Biochemist: The target is a DUF2750 domain-containing protein from Chitinophaga: MIDQEEIDNLLAASALDRVEYCIEQIVEAAQVWVLGTESGFTMFTQDEQGVFPVWPYAEFAELLRTGEEKPEAIALERFLQHYLPHFKEQGYKIAIMPLPTGKGVVVSTHDFAEYIQVAQEADDAF

The starting nanobody, numbered sequentially rather than by an antibody scheme, is: QVQLVETGGGLVQAGGSLRLSCAASGNTENILKMGWYRQAPGKQRELVAAINFLGKPNYADSVQGRFTISRDNAKNAVYLQMNSLTPEDTAVYFCNADVFDEDSDKGQVDYWGQGTQVTVSS

Structure prediction before any mutation:
């Protein structure tokens, strides 16, 4: 469970600091938080671009919930092997840790997987 | 706004080496990736090497093993060490930065330097 002081710090953090934090926490927990609905997952549209938001913890996803969606965890390996290829085929991108205080950095599915791989390799080196 | 300044180009004999430098200034906090593109006369601009903010490099096949990109985050600079140069490497080399811009509708903006000439004589 993440405390309010850490939430407040991340709300004030730069977009790139949030990318590093988000990727590190996703790798450590081996899971990705998203907003789920009964029919699927929440997608945003940005300049006619479909954008799929991801978070490191349910508490952050909850900050952007506006309707009946709920935070849901997806195992990281399943996200990488099943969801990312589907998003690539649809031309979707990933928004990393969007918050009320700032947009998430939007990256391709390829770049997202690369960020994860870099963090996994750094963790394995210890 | 980000400004990019390249240095290090010049004339060198085939088999020689050059080191290019690119310094970024301005609003550099959100640089996602920096790298080098090149353009020879009558050809399209092509990627040479790039390095993302996490330190992962990416190279064009034609330069793999001969060129090395590195990044100094404290200086907001990237360097391209070019070894075993051939006349086919002759081009104008452009520094590029891919920057997250929270105020842009697209979210990311590319910035370009003015370019530096590299000429490899046979």

Nothing here is measured; all structures and effects on binding are computed predictions.

The first candidate combines K33->L, F100->Y and S104->I. Binder K33 grazes target D111, F100 rests on target A15, G104 and V105, and the S104 backbone hydrogen-bonds to target K103. Does this help or harm binding?

Structural biologist: It harms predicted binding, so the starting design remains the current lead. No reliable bound arrangement emerges, and the blame cannot be assigned to any one replacement.

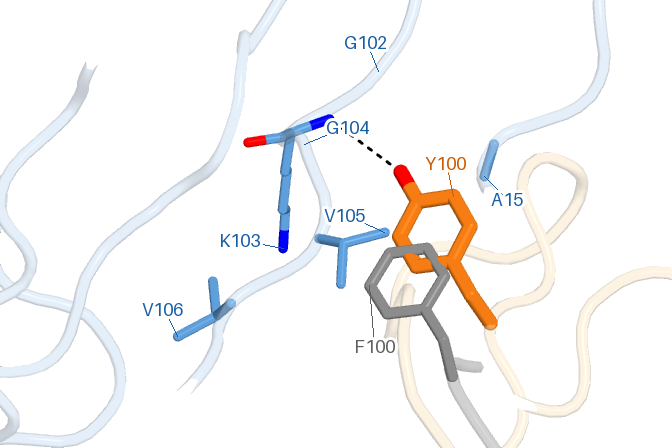
Binder F100->Y near target A15, G104 and V105, with the old side chain gray, the new one orange and target residues blue. Dashes in these pictures mark polar contacts in a single prediction; the discussion ignores those that don't recur across predictions.

Biochemist: Would F100->L alone, changing that CDR3 contact with target A15, G104 and V105, bind better or worse than the current lead?

Structural biologist: Far worse, by prediction. The binder cannot be placed with confidence, but leucine probably lacks the broad, flat surface that covers this patch.

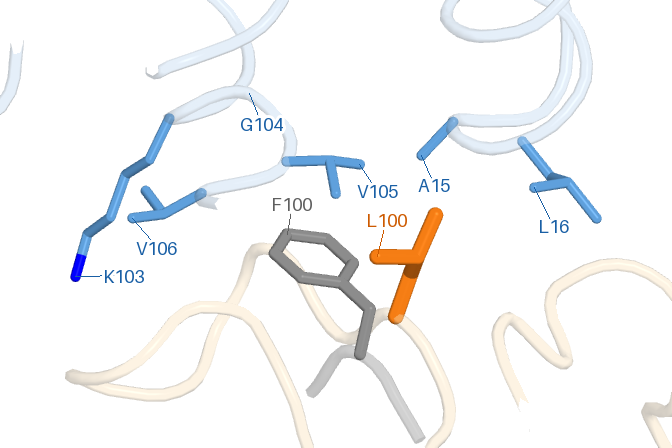
Binder F100->L beside target A15, G104 and V105.

Biochemist: Binder L32 in CDR1 touches target L16 and V105, while F53 in CDR2 lies against target L16, V19, E20 and Y115. Do L32->I and F53->Y together make a weaker binder?

Structural biologist: No, predicted binding is about unchanged, and neither is kept. I32 retains both contacts, while Y53 keeps only target L16 and Y115. Binder F100 loses target G104, but N52 gains a hydrogen bond to target D111 and Q108 meets target V106, so gains may offset losses.

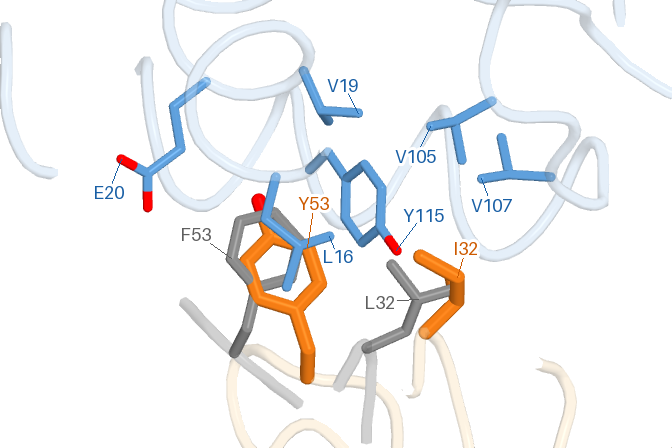
Binder L32->I and F53->Y among target L16, V19, V105 and Y115.

Biochemist: Would you expect F53->L, removing the ring from target L16, V19, E20 and Y115, to destabilise the complex?

Structural biologist: Yes, the complex is likely destabilised, and severely. There is no dependable structure to inspect, though leucine may be too small to span this largely hydrophobic surface.

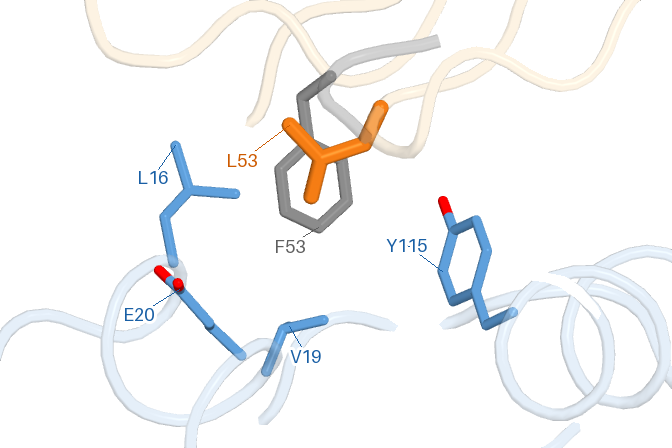
Binder F53->L facing target L16, V19, E20 and Y115.

Biochemist: Tell me whether L32->V, shortening the side chain against target L16 and V105, helps or harms.

Structural biologist: It is predicted to harm binding, and the binder's position becomes uncertain. Since the similarly branched isoleucine is tolerated alongside F53->Y, valine's shorter reach is the likelier problem.

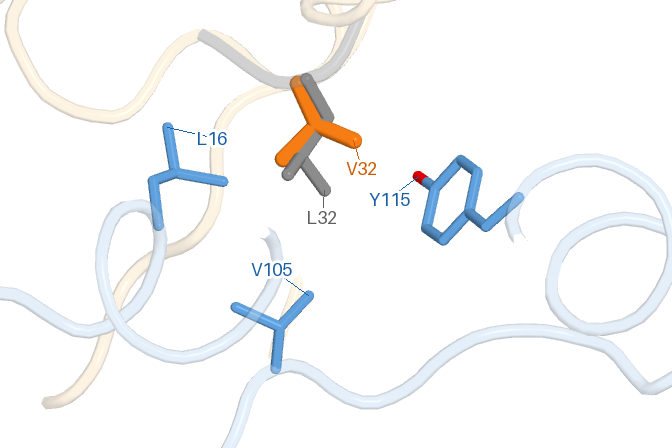
Binder L32->V near target L16, V105 and Y115.

Biochemist: Next door, binder I31 only brushes target L16. Would I31->F bind better or worse?

Structural biologist: Worse than the current lead, in the prediction. No trustworthy contacts emerge to explain it; perhaps the bulky ring disturbs CDR1.

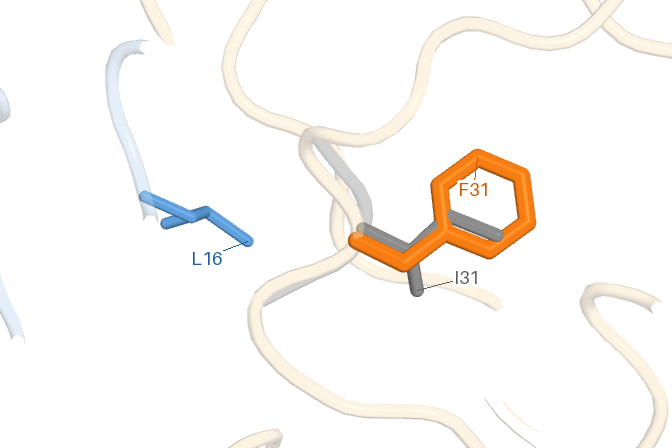
Binder I31->F beside target L16.

Biochemist: Does L32->Q, putting a polar amide where leucine meets target L16 and V105, weaken binding?

Structural biologist: No, predicted binding is stronger, and this becomes the current lead. Q32 hydrogen-bonds to target Y115, and binder N30 to the backbone of target A15 and L16. Binder F100 trades target A15 and G104 for L16, while F53 loses target V19. The new hydrogen bonds plausibly outweigh the lost packing.

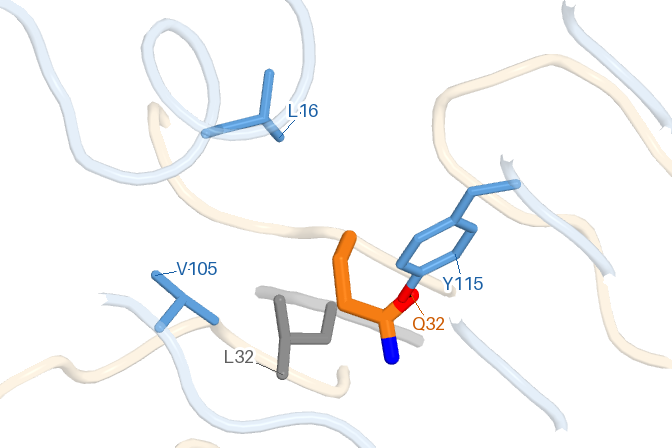
Binder L32->Q with target L16, V105 and Y115.

Biochemist: Binder K56 lies along target E114 and V118, and Q108 now just skims target V106, V107 and D111. Would you expect K56->H with Q108->W to destabilise the complex?

Structural biologist: Yes, it is likely much less stable, with no convincing docked arrangement. Either ring might fit poorly, but their effects cannot be separated.

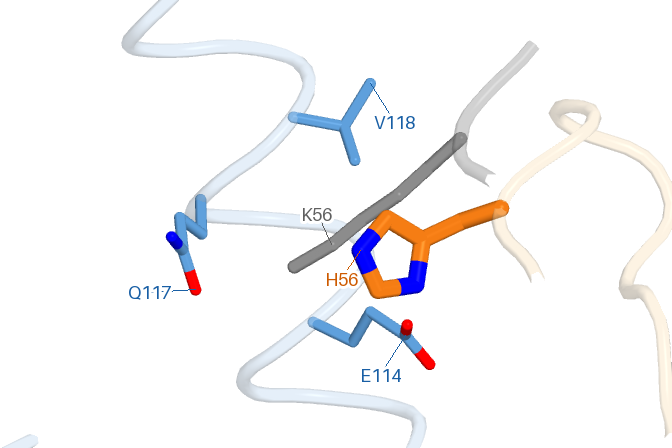
Binder K56->H near target E114, Q117 and V118.

Biochemist: Take Q32->L, K56->G and G107->N together. Binder Q32 bonds to target Y115, K56 contacts target E114 and V118, and G107 hardly reaches target V105 and V106. Help or harm?

Structural biologist: They help predicted binding, and all three enter the current lead. The binder shifts: L32 returns to target L16 and V105, G56 only grazes target V118, and N107 nestles against target V106, hydrogen-bonding to its backbone. Binder K33 gains a salt bridge to target D111, N52 meets target Y115, and F53 regains target V19. The binder's N30 hydrogen bonds go, as does the one from N52 to target E114. Glycine may let CDR2 reseat while asparagine anchors CDR3, though no replacement is isolated here.

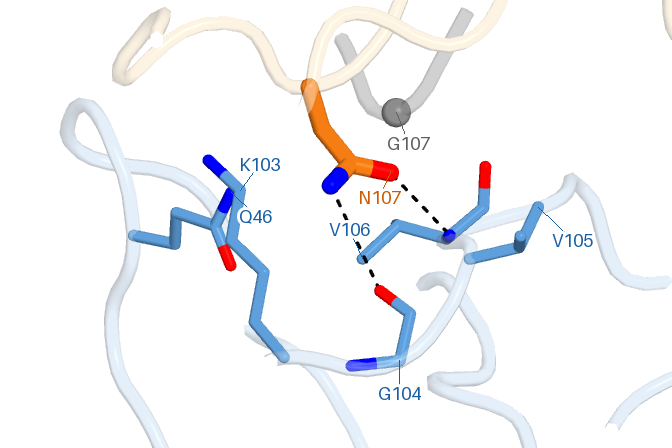
Binder G107->N alongside target K103, V105 and V106.

Biochemist: Binder N58 touches and hydrogen-bonds to target E114, while D105 sits at the fringe of target Q46, D47 and K103. Would N58->D with D105->P bind better or worse?

Structural biologist: Better, as modelled, and both are carried forward. D58 only brushes target H110 and E114, but P105 rests against target D47, its backbone hydrogen-bonding to target Q46. Around target K103, binder E102 and N107 gain contacts while F100 and S104 lose theirs; N107 also stops packing against target V106. Proline may stiffen CDR3 and relieve repulsion from target D47, but the credit belongs to the pair.

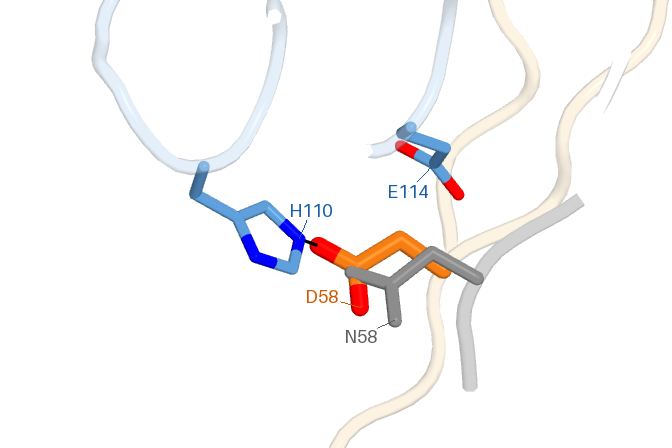
Binder N58->D beside target H110 and E114.

Biochemist: Does K33->V, replacing the lysine salt-bridged to target D111, make a weaker binder?

Structural biologist: Yes, far weaker by prediction, with no well-defined complex. Short, uncharged valine cannot make that bridge, which suggests the charge pair matters.

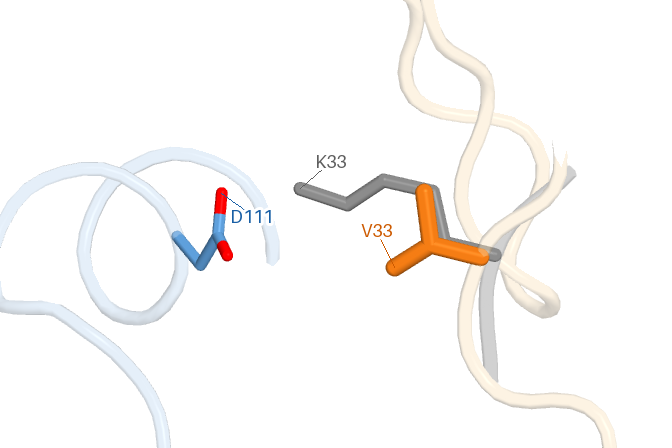
Binder K33->V opposite target D111.

Biochemist: Binder F53 now covers target L16, V19 and Y115. Would you expect F53->S to destabilise the complex?

Structural biologist: Yes, a large loss of stability is predicted. S53 hydrogen-bonds to target Y115, and binder L54 and D58 gain packing on target I23 and E114, respectively. However, binder L32 and F100 both lose target L16, and N107 loses target K103. The ring seems to hold together a hydrophobic cluster that a hydrogen bond cannot replace.

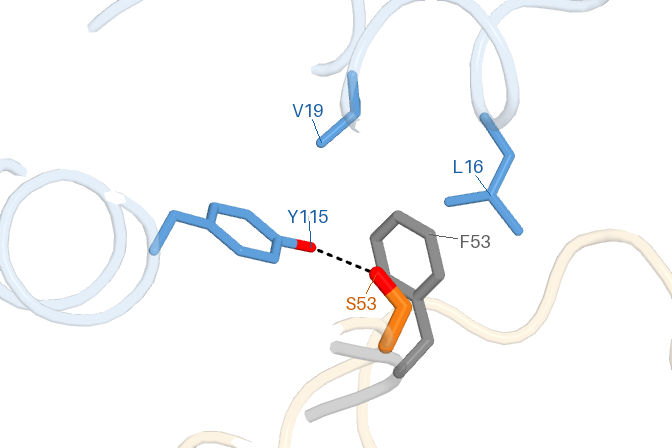
Binder F53->S among target L16, V19 and Y115.

Biochemist: Binder N52 sits against target Y115. Tell me plainly whether N52->W helps or harms.

Structural biologist: It harms predicted binding greatly. The new contacts are uncertain, but tryptophan is probably too large for the space asparagine occupies.

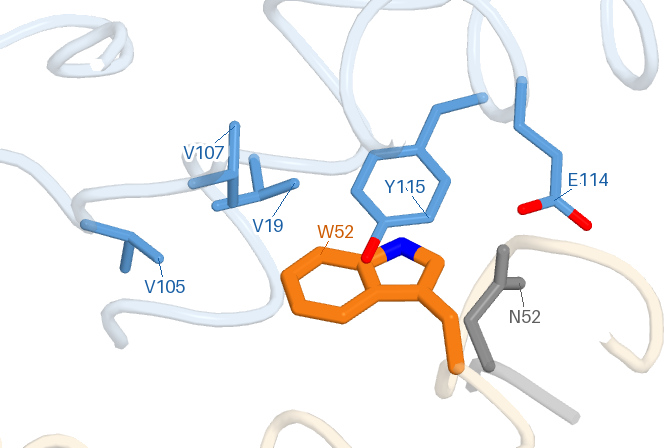
Binder N52->W near target V19, E114 and Y115.

Biochemist: Binder G56 makes only glancing contact with target E114 and V118. Would G56->N bind better or worse?

Structural biologist: Much worse is the prediction, without a reliable placement. Such faint contacts do not explain it. Lysine is accommodated here in earlier designs, so the shifted arrangement may depend on glycine's small size or backbone freedom.

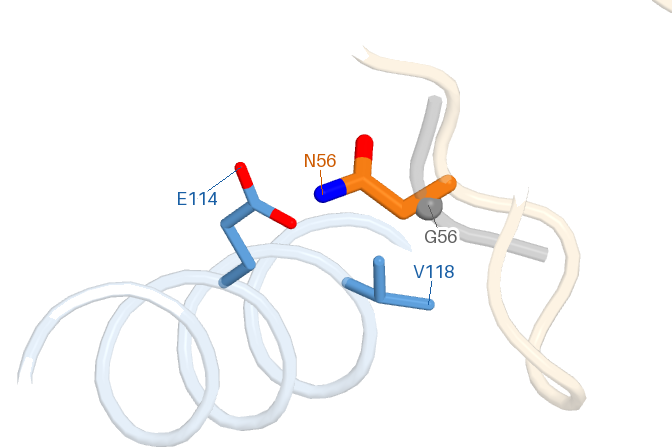
Binder G56->N beside target E114 and V118.

Biochemist: Consider N52->R, F53->L and G56->A. Binder N52 contacts target Y115, F53 covers target L16, V19 and Y115, and G56 skims target E114 and V118. Is this a weaker binder?

Structural biologist: Yes, it is expected to be far weaker, and no clear binding geometry emerges. F53->L is damaging alone in the starting design and might suffice, though the larger side chains at the other two positions could add crowding.

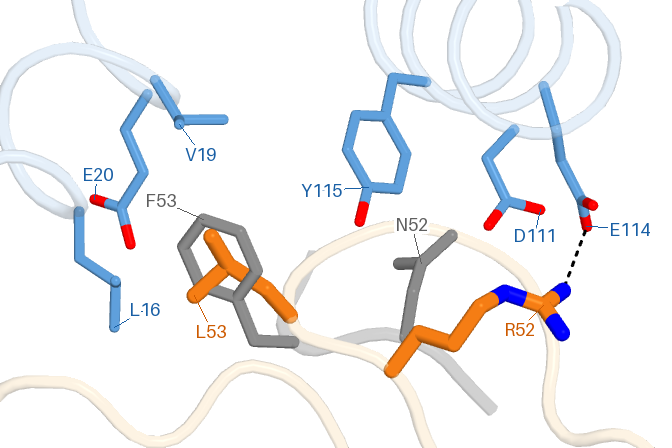
Binder F53->L and N52->R with target L16, V19, E114 and Y115.

Biochemist: Binder P57 scarcely reaches target E114. Would you expect P57->K to destabilise the complex?

Structural biologist: No, the complex is likely stabilised, and this becomes the current lead. The K57 backbone hydrogen-bonds to target E114, and binder N52 regains its bond there, although D58 comes close to the like-charged target D111. Proline has no backbone NH to donate, so the gain may owe more to freeing that group than to lysine's charge.

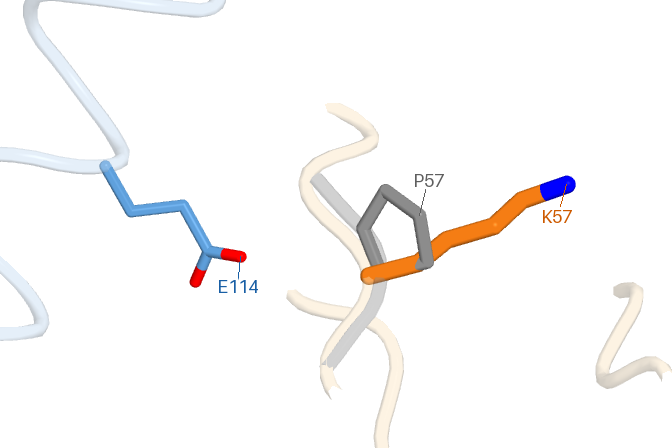
Binder P57->K next to target E114.

Biochemist: Binder G55 lightly touches target V118. Does G55->V help or harm?

Structural biologist: It harms computed binding. V55 still only grazes target V118, so the contacts offer no explanation; a branched residue may strain the CDR2 turn.

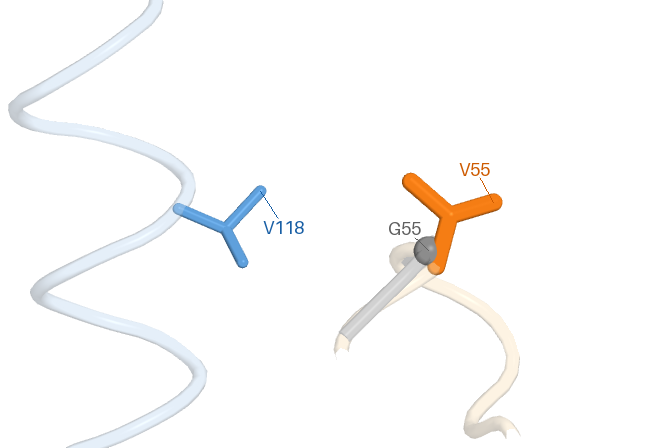
Binder G55->V near target V118.

Biochemist: Would F53->Y alone, adding a hydroxyl to the ring against target L16, V19 and Y115, bind better or worse?

Structural biologist: Far worse than the current lead, by prediction. Y53 keeps only target L16, while binder L54 picks up target I23. The hydroxyl probably displaces the ring. The earlier neutral result comes with L32->I and a different interface, so tolerance for tyrosine appears to depend on context.

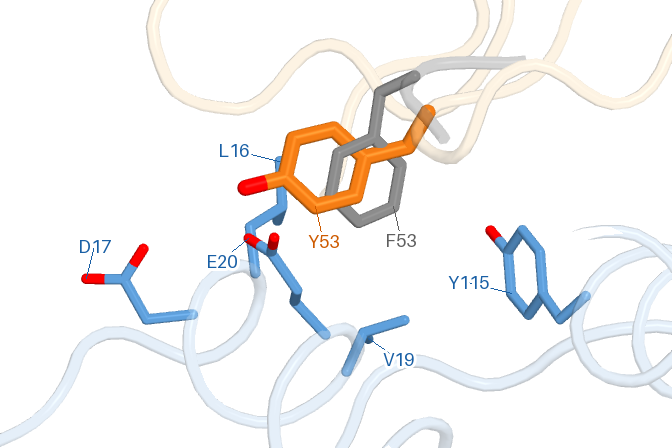
Binder F53->Y facing target L16, V19, E20 and Y115.

Biochemist: Which design comes out best overall?

Structural biologist: The one carrying K56->G, P57->K, N58->D, D105->P and G107->N. It is predicted to bind far better than the start, with a confidently modelled interface. Its sequence is: QVQLVETGGGLVQAGGSLRLSCAASGNTENILKMGWYRQAPGKQRELVAAINFLGGKDYADSVQGRFTISRDNAKNAVYLQMNSLTPEDTAVYFCNADVFDEDSPKNQVDYWGQGTQVTVSS

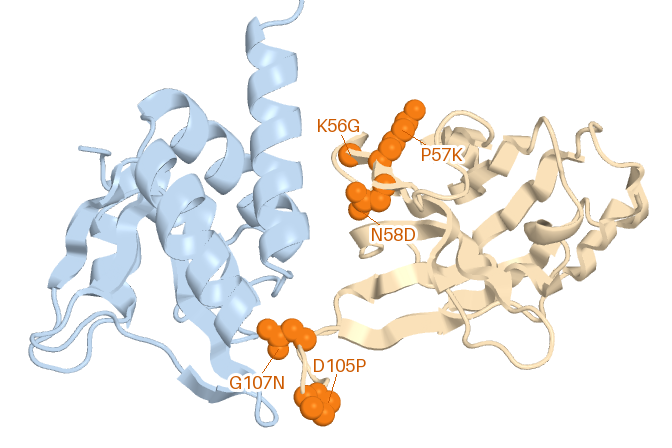
The whole final complex, with the target pale blue, the binder pale orange and side chains that differ from the start as orange spheres.

Biochemist: What does this target want from a binder?

Structural biologist: The predictions favor a hydrophobic core, with binder L32, F53, L54 and F100 covering target A15, L16, V19, V105 and Y115. Phenylalanine is preferred at binder positions 53 and 100, while position 32 suits leucine for packing or glutamine for hydrogen bonding.

Around that core, they favor polar partners for the target's acidic helix: binder K33 for target D111, and a compact N52 plus a free backbone NH at binder position 57 for target E114. In CDR3, binder E102, P105, K106 and N107 engage target Q46, D47, K103 and G104, though their separate contributions are unresolved. Binder D58 hydrogen-bonds to target H110 but lies near target D111 and E114, so its charge is not clearly an asset.

The predictions argue against shrinking either phenylalanine, adding a hydroxyl to F53 in the final interface, shortening L32 to valine, losing the K33 salt bridge or putting bulky rings at binder positions 31 and 52. In the final arrangement, they favor leaving binder positions 55 and 56 as glycine, however little those residues touch.